# Editing a minibinder against a RelE/ParE family toxin

Our target is a type II toxin-antitoxin system RelE/ParE family toxin from the Rhizobium/Agrobacterium group.

Target sequence: MKKVRIAAPAMRFVRHEKAYLKRVSRHAAVQFAQQLKQMTRTLSEFPGAGAPTLAPGDVRCFVSPPYLFEYEIHPDEVVILLIYHGRQERLLQIDEDGDLSDS

Starting binder: SIPELRKIKKAIEYTRILSLFMNNKGLKKYKLAKKLRKKIKEIMREYKKDTDKIFKKIDKRIEELKAQQ

This is the structural model for those sequences.
Amino acid sequence: MKKVRIAAPAMRFVRHEKAYLKRVSRHAAVQFAQQLKQMTRTLSEFPGAGAPTLAPGDVRCFVSPPYLFEYEIHPDEVVILLIYHGRQERLLQIDEDGDLSDS
Amino acid sequence: SIPELRKIKKAIEYTRILSLFMNNKGLKKYKLAKKLRKKIKEIMREYKKDTDKIFKKIDKRIEELKAQQ
Repeated sequence: MKKVRIAAPAMRFVRHEKAYLKRVSRHAAVQFAQQLKQMTRTLSEFPGAGAPTLAPGDVRCFVSPPYLFEYEIHPDEVVILLIYHGRQERLLQIDEDGDLSDS
Repeated sequence: SIPELRKIKKAIEYTRILSLFMNNKGLKKYKLAKKLRKKIKEIMREYKKDTDKIFKKIDKRIEELKAQQ
């Protein structure tokens, strides 16, 4: 099994998402924490679980809805580089028209 | 636990489905050299094969946990 390290950008997402979810629903915050724990166990035991991104550097993407986890596999560890919501296009849509009523 | 292992398997299945969808769109969207298309297909075939092995390991562990009950 490989140890899993979360890089600073991904850790910032974790902190912000936990804080947001606590304001909206305590249950959602608990589910996110469990989802994150399960994801790190998955990548620790099965580093190949994520799909190749075809980007230089052998970056992989693991999808655990609504989140995407981008990571690298190193000899002794998995490094989670980025975590983001699968609706990153919503931020671009906000810039275009600003009509987001359901989130 | 068995529920946790089932959640892991489901998450990996979802990742496979999305990656297959994305690669099919990529192959159609780009007018790619024949060599590059073959390379991408090989990469995705290997990913599918690797995840099939992961599914077998998860299923075996679930069976082992059931035998301990």

The structures, and the effect of every edit, are computed predictions rather than measurements.

## The target's loop from Phe46 to Pro52

With glutamine in place of the binder's Lys7, tryptophan in place of Tyr47 and leucine in place of Ile54, its hold on the target is predicted to loosen. Tyr47, on binder helix 2, lies along target residues Ala49 to Pro52 and hydrogen-bonds to the Ala49 backbone. Ile54 meets target Phe46 and Ala49, while Lys7, on helix 1, grazes target Gln38. Tryptophan may be too bulky here, but the mutant cannot be placed reliably, and any of the edits could be responsible. The start remains the running best.

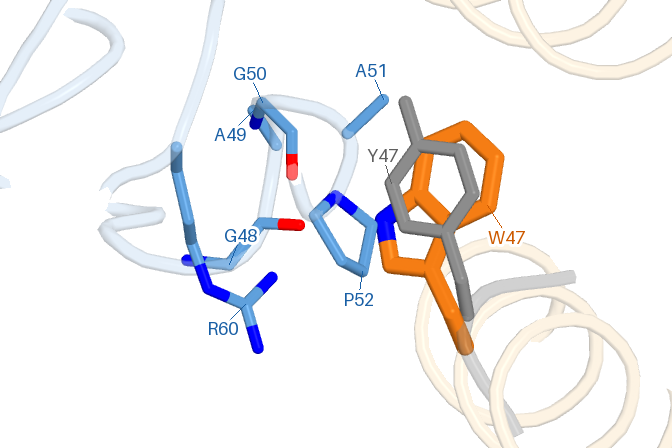
Tryptophan (orange) in place of Tyr47 (gray), overlaid on the earlier pose, with target Gly48 to Pro52 and Arg60 in blue. These views use one predicted model apiece and draw its polar contacts as dashes; the text goes by what most predictions agree on, which may be fewer bonds.

The grip of the mutant with arginine in place of Ile58 is expected to weaken, so we leave it behind. Ile58, on helix 2, rests against target Phe46, and with arginine no dependable binding arrangement emerges. A long, charged side chain is probably a poor substitute for compact hydrocarbon at this spot.

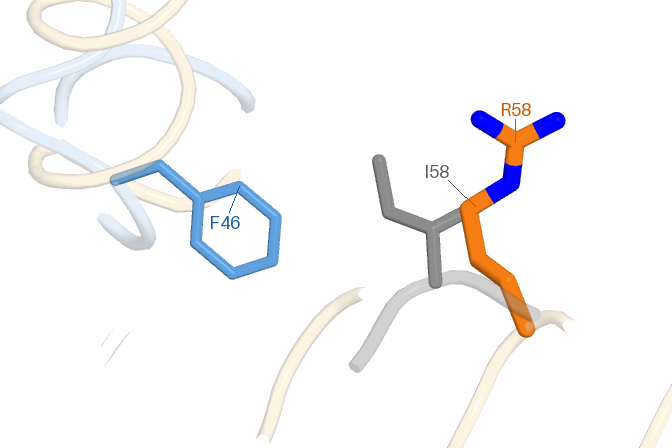
Arginine in place of Ile58, overlaid on the earlier pose beside target Phe46.

Now take the binder carrying valine in place of Glu4, methionine in place of Ile12 and asparagine in place of Tyr47, which falls below the running best in predicted binding. Valine cannot make Glu4's salt bridge to target Arg41, and asparagine has no ring to lay against the loop. Methionine replaces a helix 1 residue nestled among target Thr42, Ala49 and Phe62. The new pose is uncertain and we cannot divide the blame, so all three edits go.

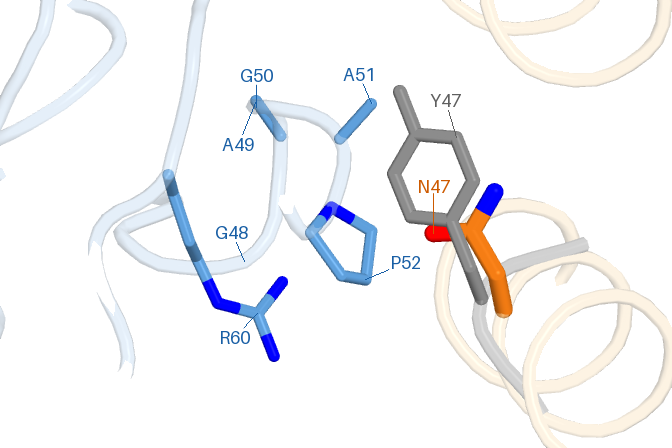
Asparagine in place of Tyr47, overlaid on the earlier pose near target Gly48 to Pro52 and Arg60.

## Around the target's Phe62 and Val63

Given asparagine in place of Thr15, the binder's modelled hold tightens greatly. Threonine, on helix 1, touches target Gly50 and Val63 and hydrogen-bonds to the Val63 backbone. Asparagine keeps that bond and sits against target Phe62 and Val63. The binder also shifts, bringing its Leu36 and Lys39 onto target Leu54 and its Glu46 onto target Pro52. The longer reach of the amide plausibly lets both helices settle more comfortably. This becomes the running best.

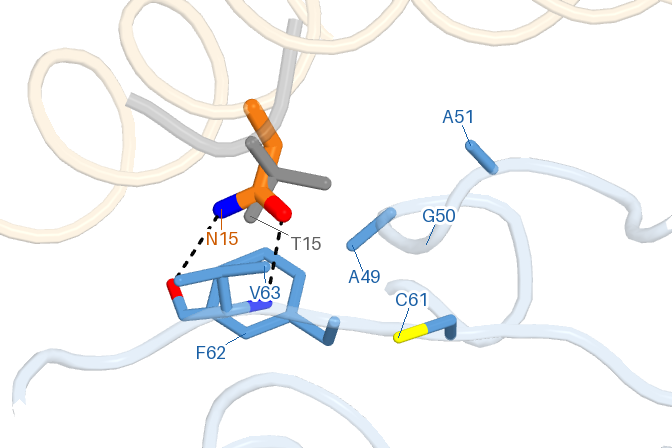
Asparagine in place of Thr15, with target Ala49 to Ala51 and Cys61 to Val63.

The predicted grip of the mutant with methionine in place of Ile12 loosens sharply. Both side chains contact target Ala49 and Phe62, so the visible changes lie elsewhere. Binder Tyr47 gains a hydrogen bond to the backbone of target Ala51, but Lys39 leaves target Leu54, and Glu46 loses both target Pro52 and a salt bridge to target Arg60. Isoleucine's stiff, branched shape may seat the binder in a way flexible methionine cannot. We keep Ile12.

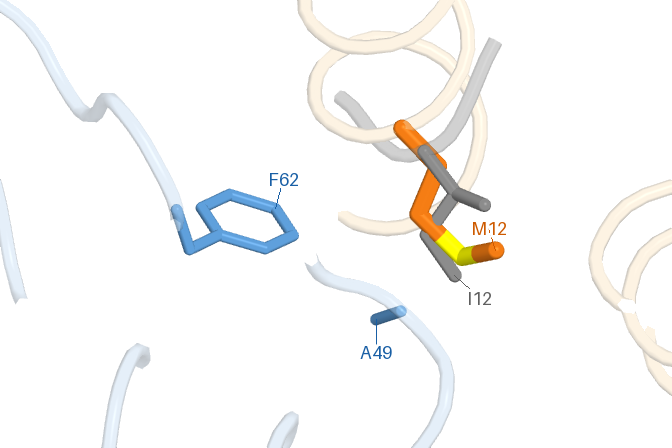
Methionine in place of Ile12, beside target Ala49 and Phe62.

Next comes the binder carrying leucine in place of Ala11, isoleucine in place of Leu18 and histidine in place of Tyr47, which beats the running best in computed binding. Leu11 retains target Phe62 and adds Ser64, while Ile18 retains target Val63 and adds Leu91. His47 preserves the hydrogen bond to target Ala49 and still covers Gly50 to Pro52. Broader hydrophobic contact from helix 1 may help, though no edit is tested alone. All three carry forward.

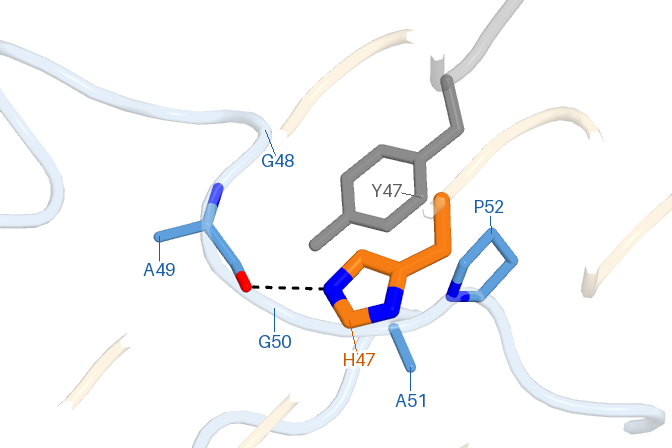
Histidine in place of Tyr47, along target Gly48 to Pro52.

## Along the target's loop from Phe46 to Leu54

Put phenylalanine in place of the binder's Glu46, asparagine in place of Ile54 and serine in place of Lys57, and its hold is expected to become much weaker. The new phenylalanine forfeits the salt bridge to target Arg60 and only skims Pro52. Ile54 covers target Phe46, Gly48 and Ala49, whereas asparagine reaches only the first. Position 57 hardly engages either way. The pose moves, and binder Ile12 loses target Phe62. New helix 1 contacts apparently cannot compensate, and we discard the mutant.

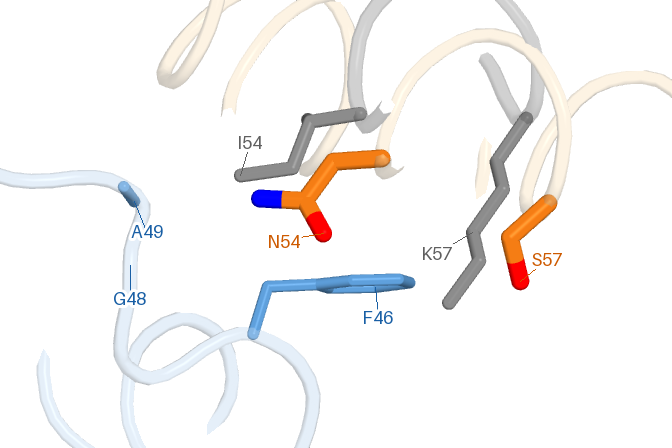
Asparagine in place of Ile54 and serine in place of Lys57, near target Phe46, Gly48 and Ala49.

For the mutant with leucine in place of Ile8, leucine in place of Phe21 and phenylalanine in place of Ile54, the modelled grip slackens greatly. Leu8 keeps target Phe46 and adds Thr42, and Phe54 has the same partners as isoleucine. However, position 21 lets go of target Leu91, and binder Leu36 and Glu46 lose target Leu54 and Pro52, despite gains at His47 and Lys57. The large ring at 54 might displace helix 2, or the lost Phe21 contact might matter. None of these edits stays.

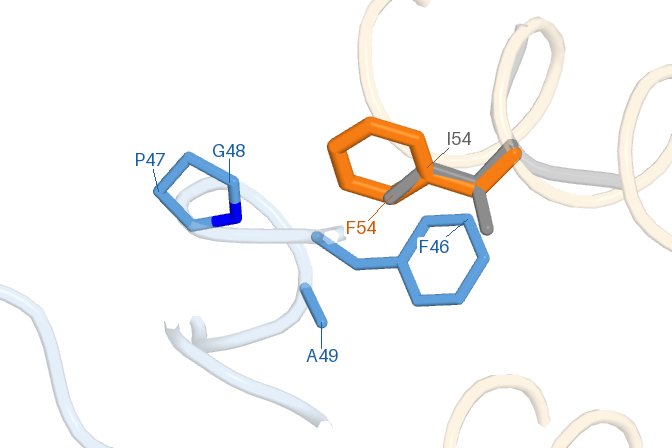
Phenylalanine in place of Ile54, against target Phe46 to Ala49.

Consider the binder carrying aspartate in place of Ser19, threonine in place of Ile43 and aspartate in place of Glu46, which roughly matches the running best in predicted binding. Asp19 makes fuller contact with target Ala51. Thr43 keeps only Pro52 of the target's Pro52 to Leu54 stretch, and the shorter Asp46 loses target Pro52 and Arg60. Either these contacts are dispensable or Asp19 offsets their loss. The running best stands.

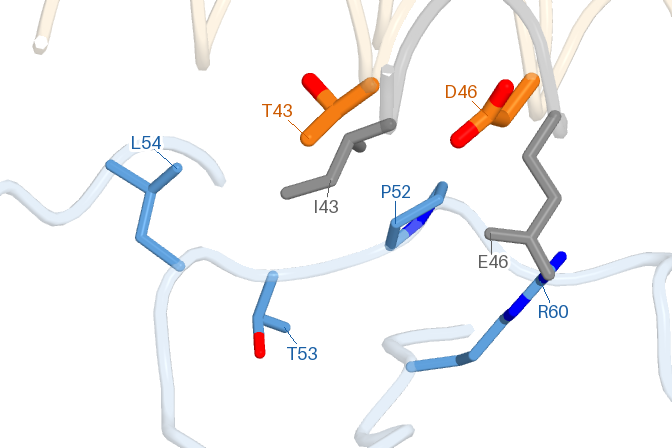
Threonine in place of Ile43 and aspartate in place of Glu46, with target Pro52 to Leu54 and Arg60.

With leucine in place of Lys25, valine in place of Ile43 and glutamate in place of Ile54, the computed hold stays about the same. Position 25 has no lasting partner either way, and the smaller Val43 keeps only target Pro52. Glu54 gives up target Ala49 but still touches Phe46 and Gly48, and hydrogen-bonds to the Gly48 backbone. So a polar residue can be tolerated here, perhaps when it finds a bonding partner. We do not adopt these edits.

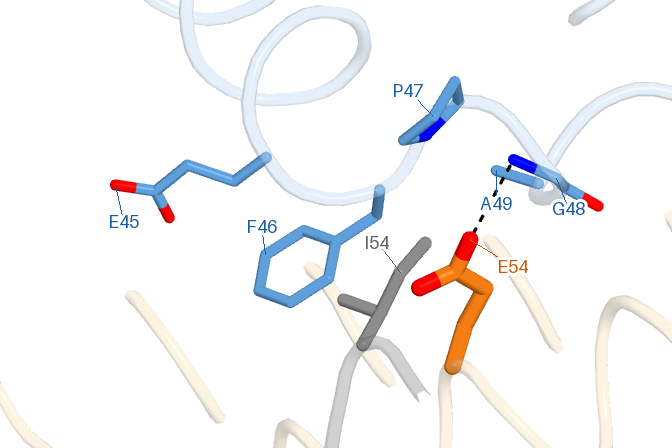
Glutamate in place of Ile54, beside target Glu45 to Ala49.

## The binder's connecting loop and flanking helices

The grip of the mutant with phenylalanine in place of Tyr30 is predicted to loosen. This edit removes a hydroxyl from the loop between the binder's helices. Neither residue touches the target consistently in this comparison, so the contacts do not explain the result. Tyr30 stays.

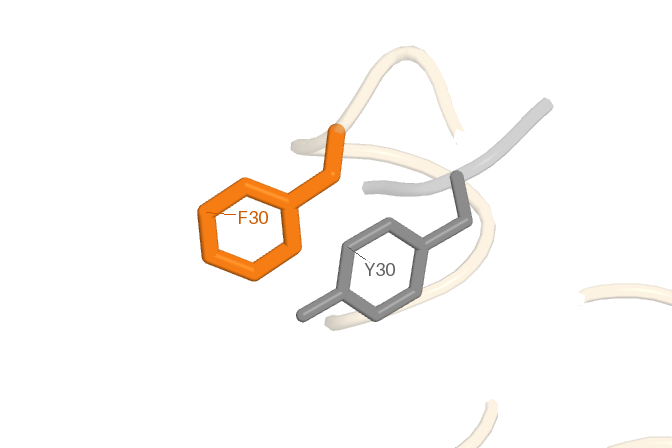
Phenylalanine in place of Tyr30, with no target residue near enough to draw.

We turn to the binder carrying glutamine in place of Tyr14, leucine in place of Asn23 and phenylalanine in place of His47, which outperforms the running best in modelled binding. Gln14 largely withdraws from target Pro65, while Leu23 finds target Leu92, where asparagine had no stable partner. Phe47 cannot hydrogen-bond to target Ala49 but still covers Gly50 to Pro52, suggesting that the ring matters more than the bond.

The pose also shifts: binder Leu11 trades target Phe62 and Ser64 for Gln38, and Ile12 gains target Thr42. The new hydrophobic contact at Leu23 is an attractive explanation, but we cannot isolate it. All three edits join the running best.

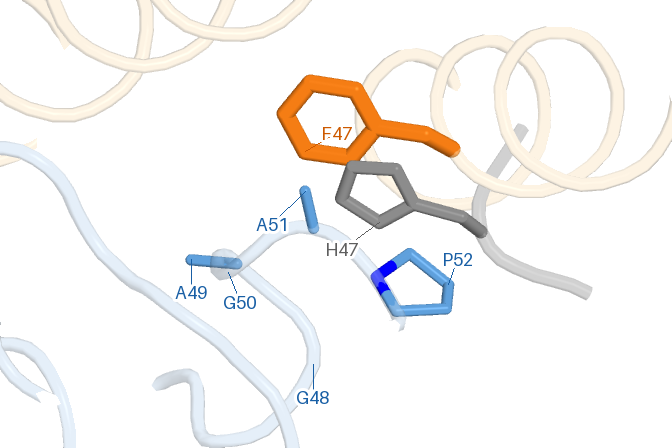
Phenylalanine in place of His47, along target Gly48 to Pro52.

Given glutamate in place of Phe21, arginine in place of Glu46 and glutamate in place of Lys57, the binder's hold is expected to change little. Position 21 is by now out of steady contact with either side chain, and Glu57 merely brushes target Phe46. Arg46 loses target Pro52 and the salt bridge to Arg60, again suggesting that this bridge is optional. We stay with the running best.

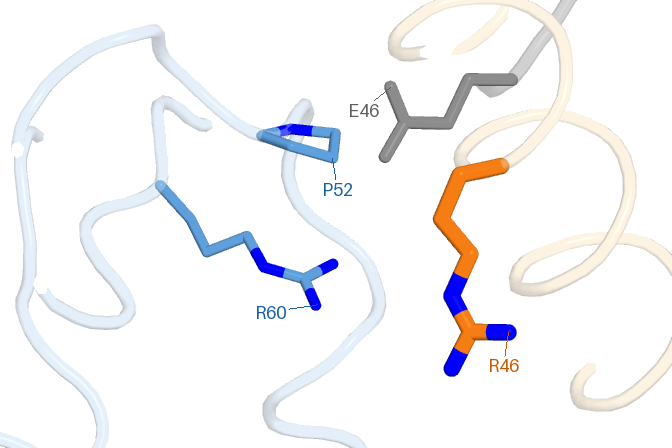
Arginine in place of Glu46, with target Pro52 and Arg60.

## The target's helix from Gln38 to Glu45 and the neighbouring strand

The predicted grip of the mutant with methionine in place of Glu4 neither tightens nor loosens. Glu4 no longer makes its original salt bridge in the running best, while methionine lies against target Arg41. That extra contact near the tip of helix 1 seems to be worth little by itself, and this mutant is not adopted.

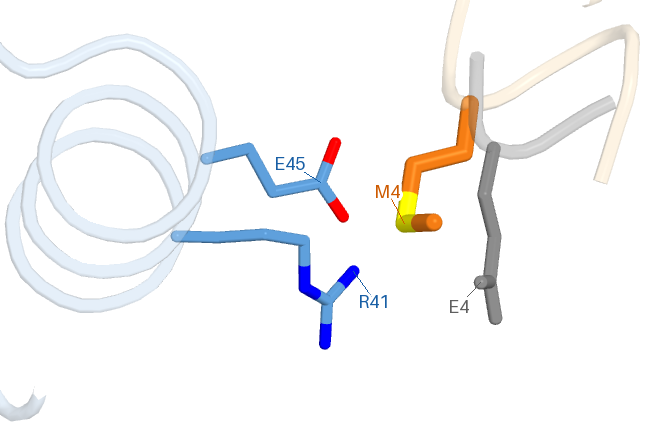
Methionine in place of Glu4, near target Arg41 and Glu45.

Now take the binder carrying alanine in place of Ile8, glutamate in place of Leu11 and arginine in place of Asn15, which falls far short of the running best in computed binding. Beforehand, Ile8 meets target Phe46, Leu11 meets target Gln38, and Asn15 hydrogen-bonds to the backbones of both target Ala49 and Val63. The mutant has no trustworthy pose. Arginine is probably too long to bridge loop and strand in the same way, though the other edits also sacrifice hydrophobic surface. We drop all three.

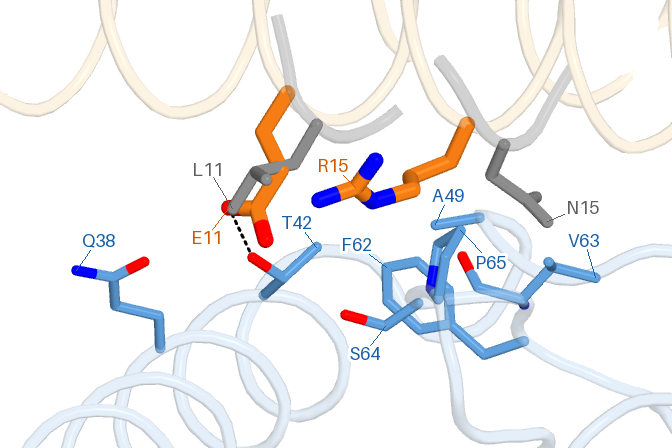
Arginine in place of Asn15 and glutamate in place of Leu11, with target Gln38, Thr42, Ala49 and Phe62 to Pro65.

Put lysine in place of Arg61, and the binder's modelled hold is essentially unchanged. Either residue forms a salt bridge from helix 2 to target Glu45, so a positive charge on a long side chain appears sufficient. We retain arginine.

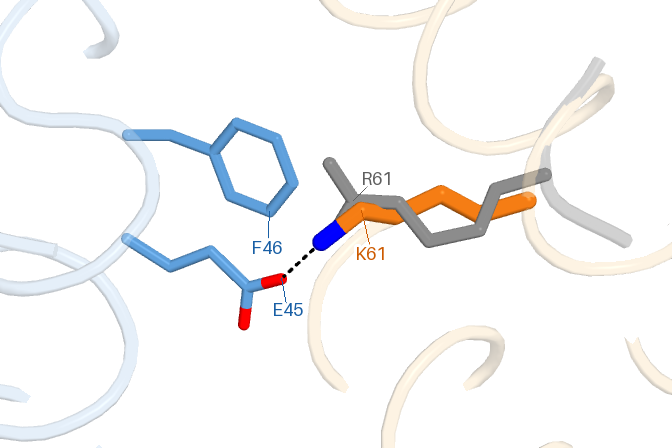
Lysine in place of Arg61, beside target Glu45 and Phe46.

For the mutant with methionine in place of Glu4, isoleucine in place of Met44 and glutamate in place of Lys57, the grip is predicted to tighten. None of the old residues has a steady target partner. Now Met4 meets target Arg41 and Glu57 leans on target Phe46, while Ile44 stays out of contact. Binder Arg61 also reaches target Phe46, and Gln14 settles on target Pro65. We have seen Met4 alone, and Glu57 in other company, bring no gain, so the benefit may come from Ile44 or from the combination. This is our new running best.

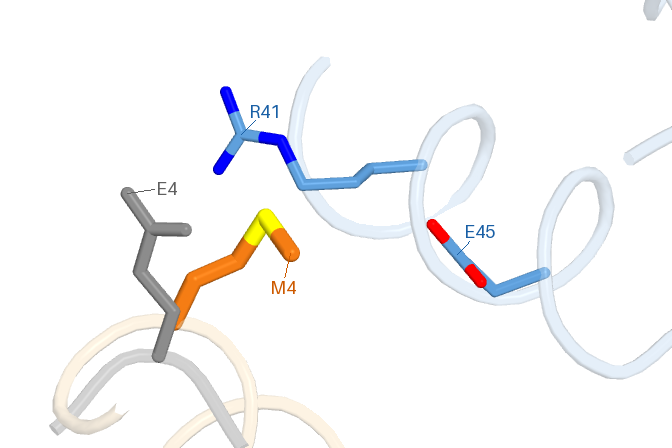
Methionine in place of Glu4, with target Arg41 and Glu45.

Consider the binder carrying histidine in place of Lys7, which about equals the running best in expected binding. Both side chains touch target Gln38, although binder Leu11 loses its own contact there. The ring seems to offer no net advantage, and lysine stays.

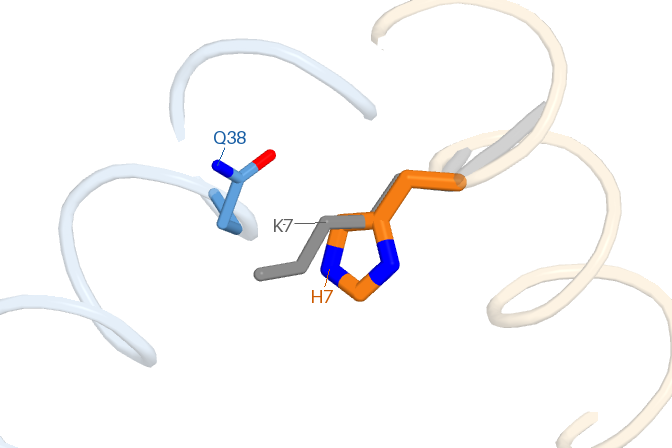
Histidine in place of Lys7, beside target Gln38.

With glutamate in place of Lys7, leucine in place of Ile18 and glutamate in place of Lys48, the predicted hold remains much as it was. Glu7 still touches target Gln38, an uncharged partner that apparently accepts either charge. Leu18 covers target Val63 and Pro65 as isoleucine does, and position 48 has no regular partner in either form. We leave these edits aside.

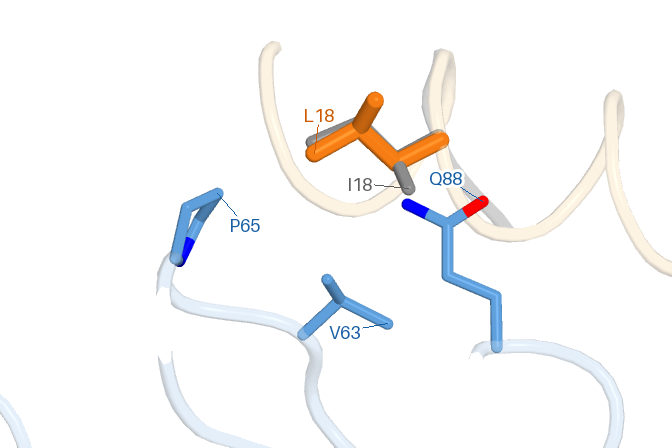
Leucine in place of Ile18, with target Val63, Pro65 and Gln88.

## The whole interface

The best design overall is this one: SIPMLRKIKKLIEQNRIISLFMLNKGLKKYKLAKKLRKKIKEIIREFKKDTDKIFKEIDKRIEELKAQQ

It differs from the start by Met4, Leu11, Gln14, Asn15, Ile18, Leu23, Ile44, Phe47 and Glu57. Its interface is confidently modelled, and its predicted binding is far better than the starting design's.

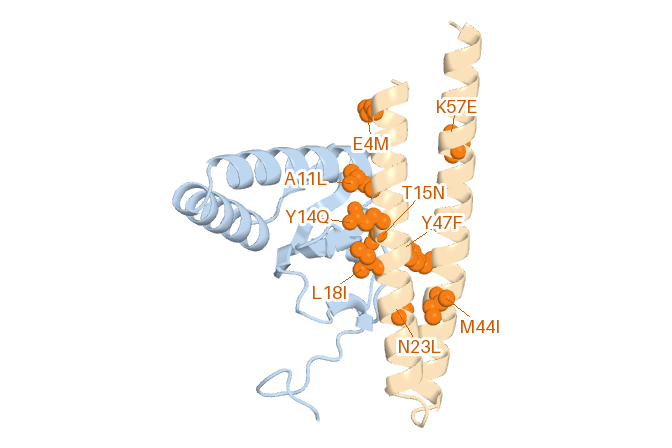
The final complex, with the target pale blue, the binder pale orange and side chains that differ from the start as orange spheres.

So what does this target want? On helix 1, the predictions favor asparagine at 15, whose short amide reaches the backbones of target Ala49 and Val63, and branched isoleucine at 12, against target Ala49 and Phe62. Single edits support both. With less direct evidence, they favor aliphatic side chains at 18 and 23, facing target Val63 and Leu92.

On helix 2, they favor a modest aromatic ring at 47 over target Gly50 to Pro52, and isoleucine at 58 against target Phe46. Binder Ile8 and Ile54 surround that same residue, though glutamate can serve at 54. Either arginine or lysine at 61 pairs with target Glu45, and binder positions 7, 43 and 46 allow some variety.

The predictions warn against methionine at binder position 12, arginine at 58 and, for unclear reasons, phenylalanine at 30. Arginine at 15, tryptophan or asparagine at 47, and leucine, asparagine or phenylalanine at 54 also deserve caution, although each is seen only alongside other edits.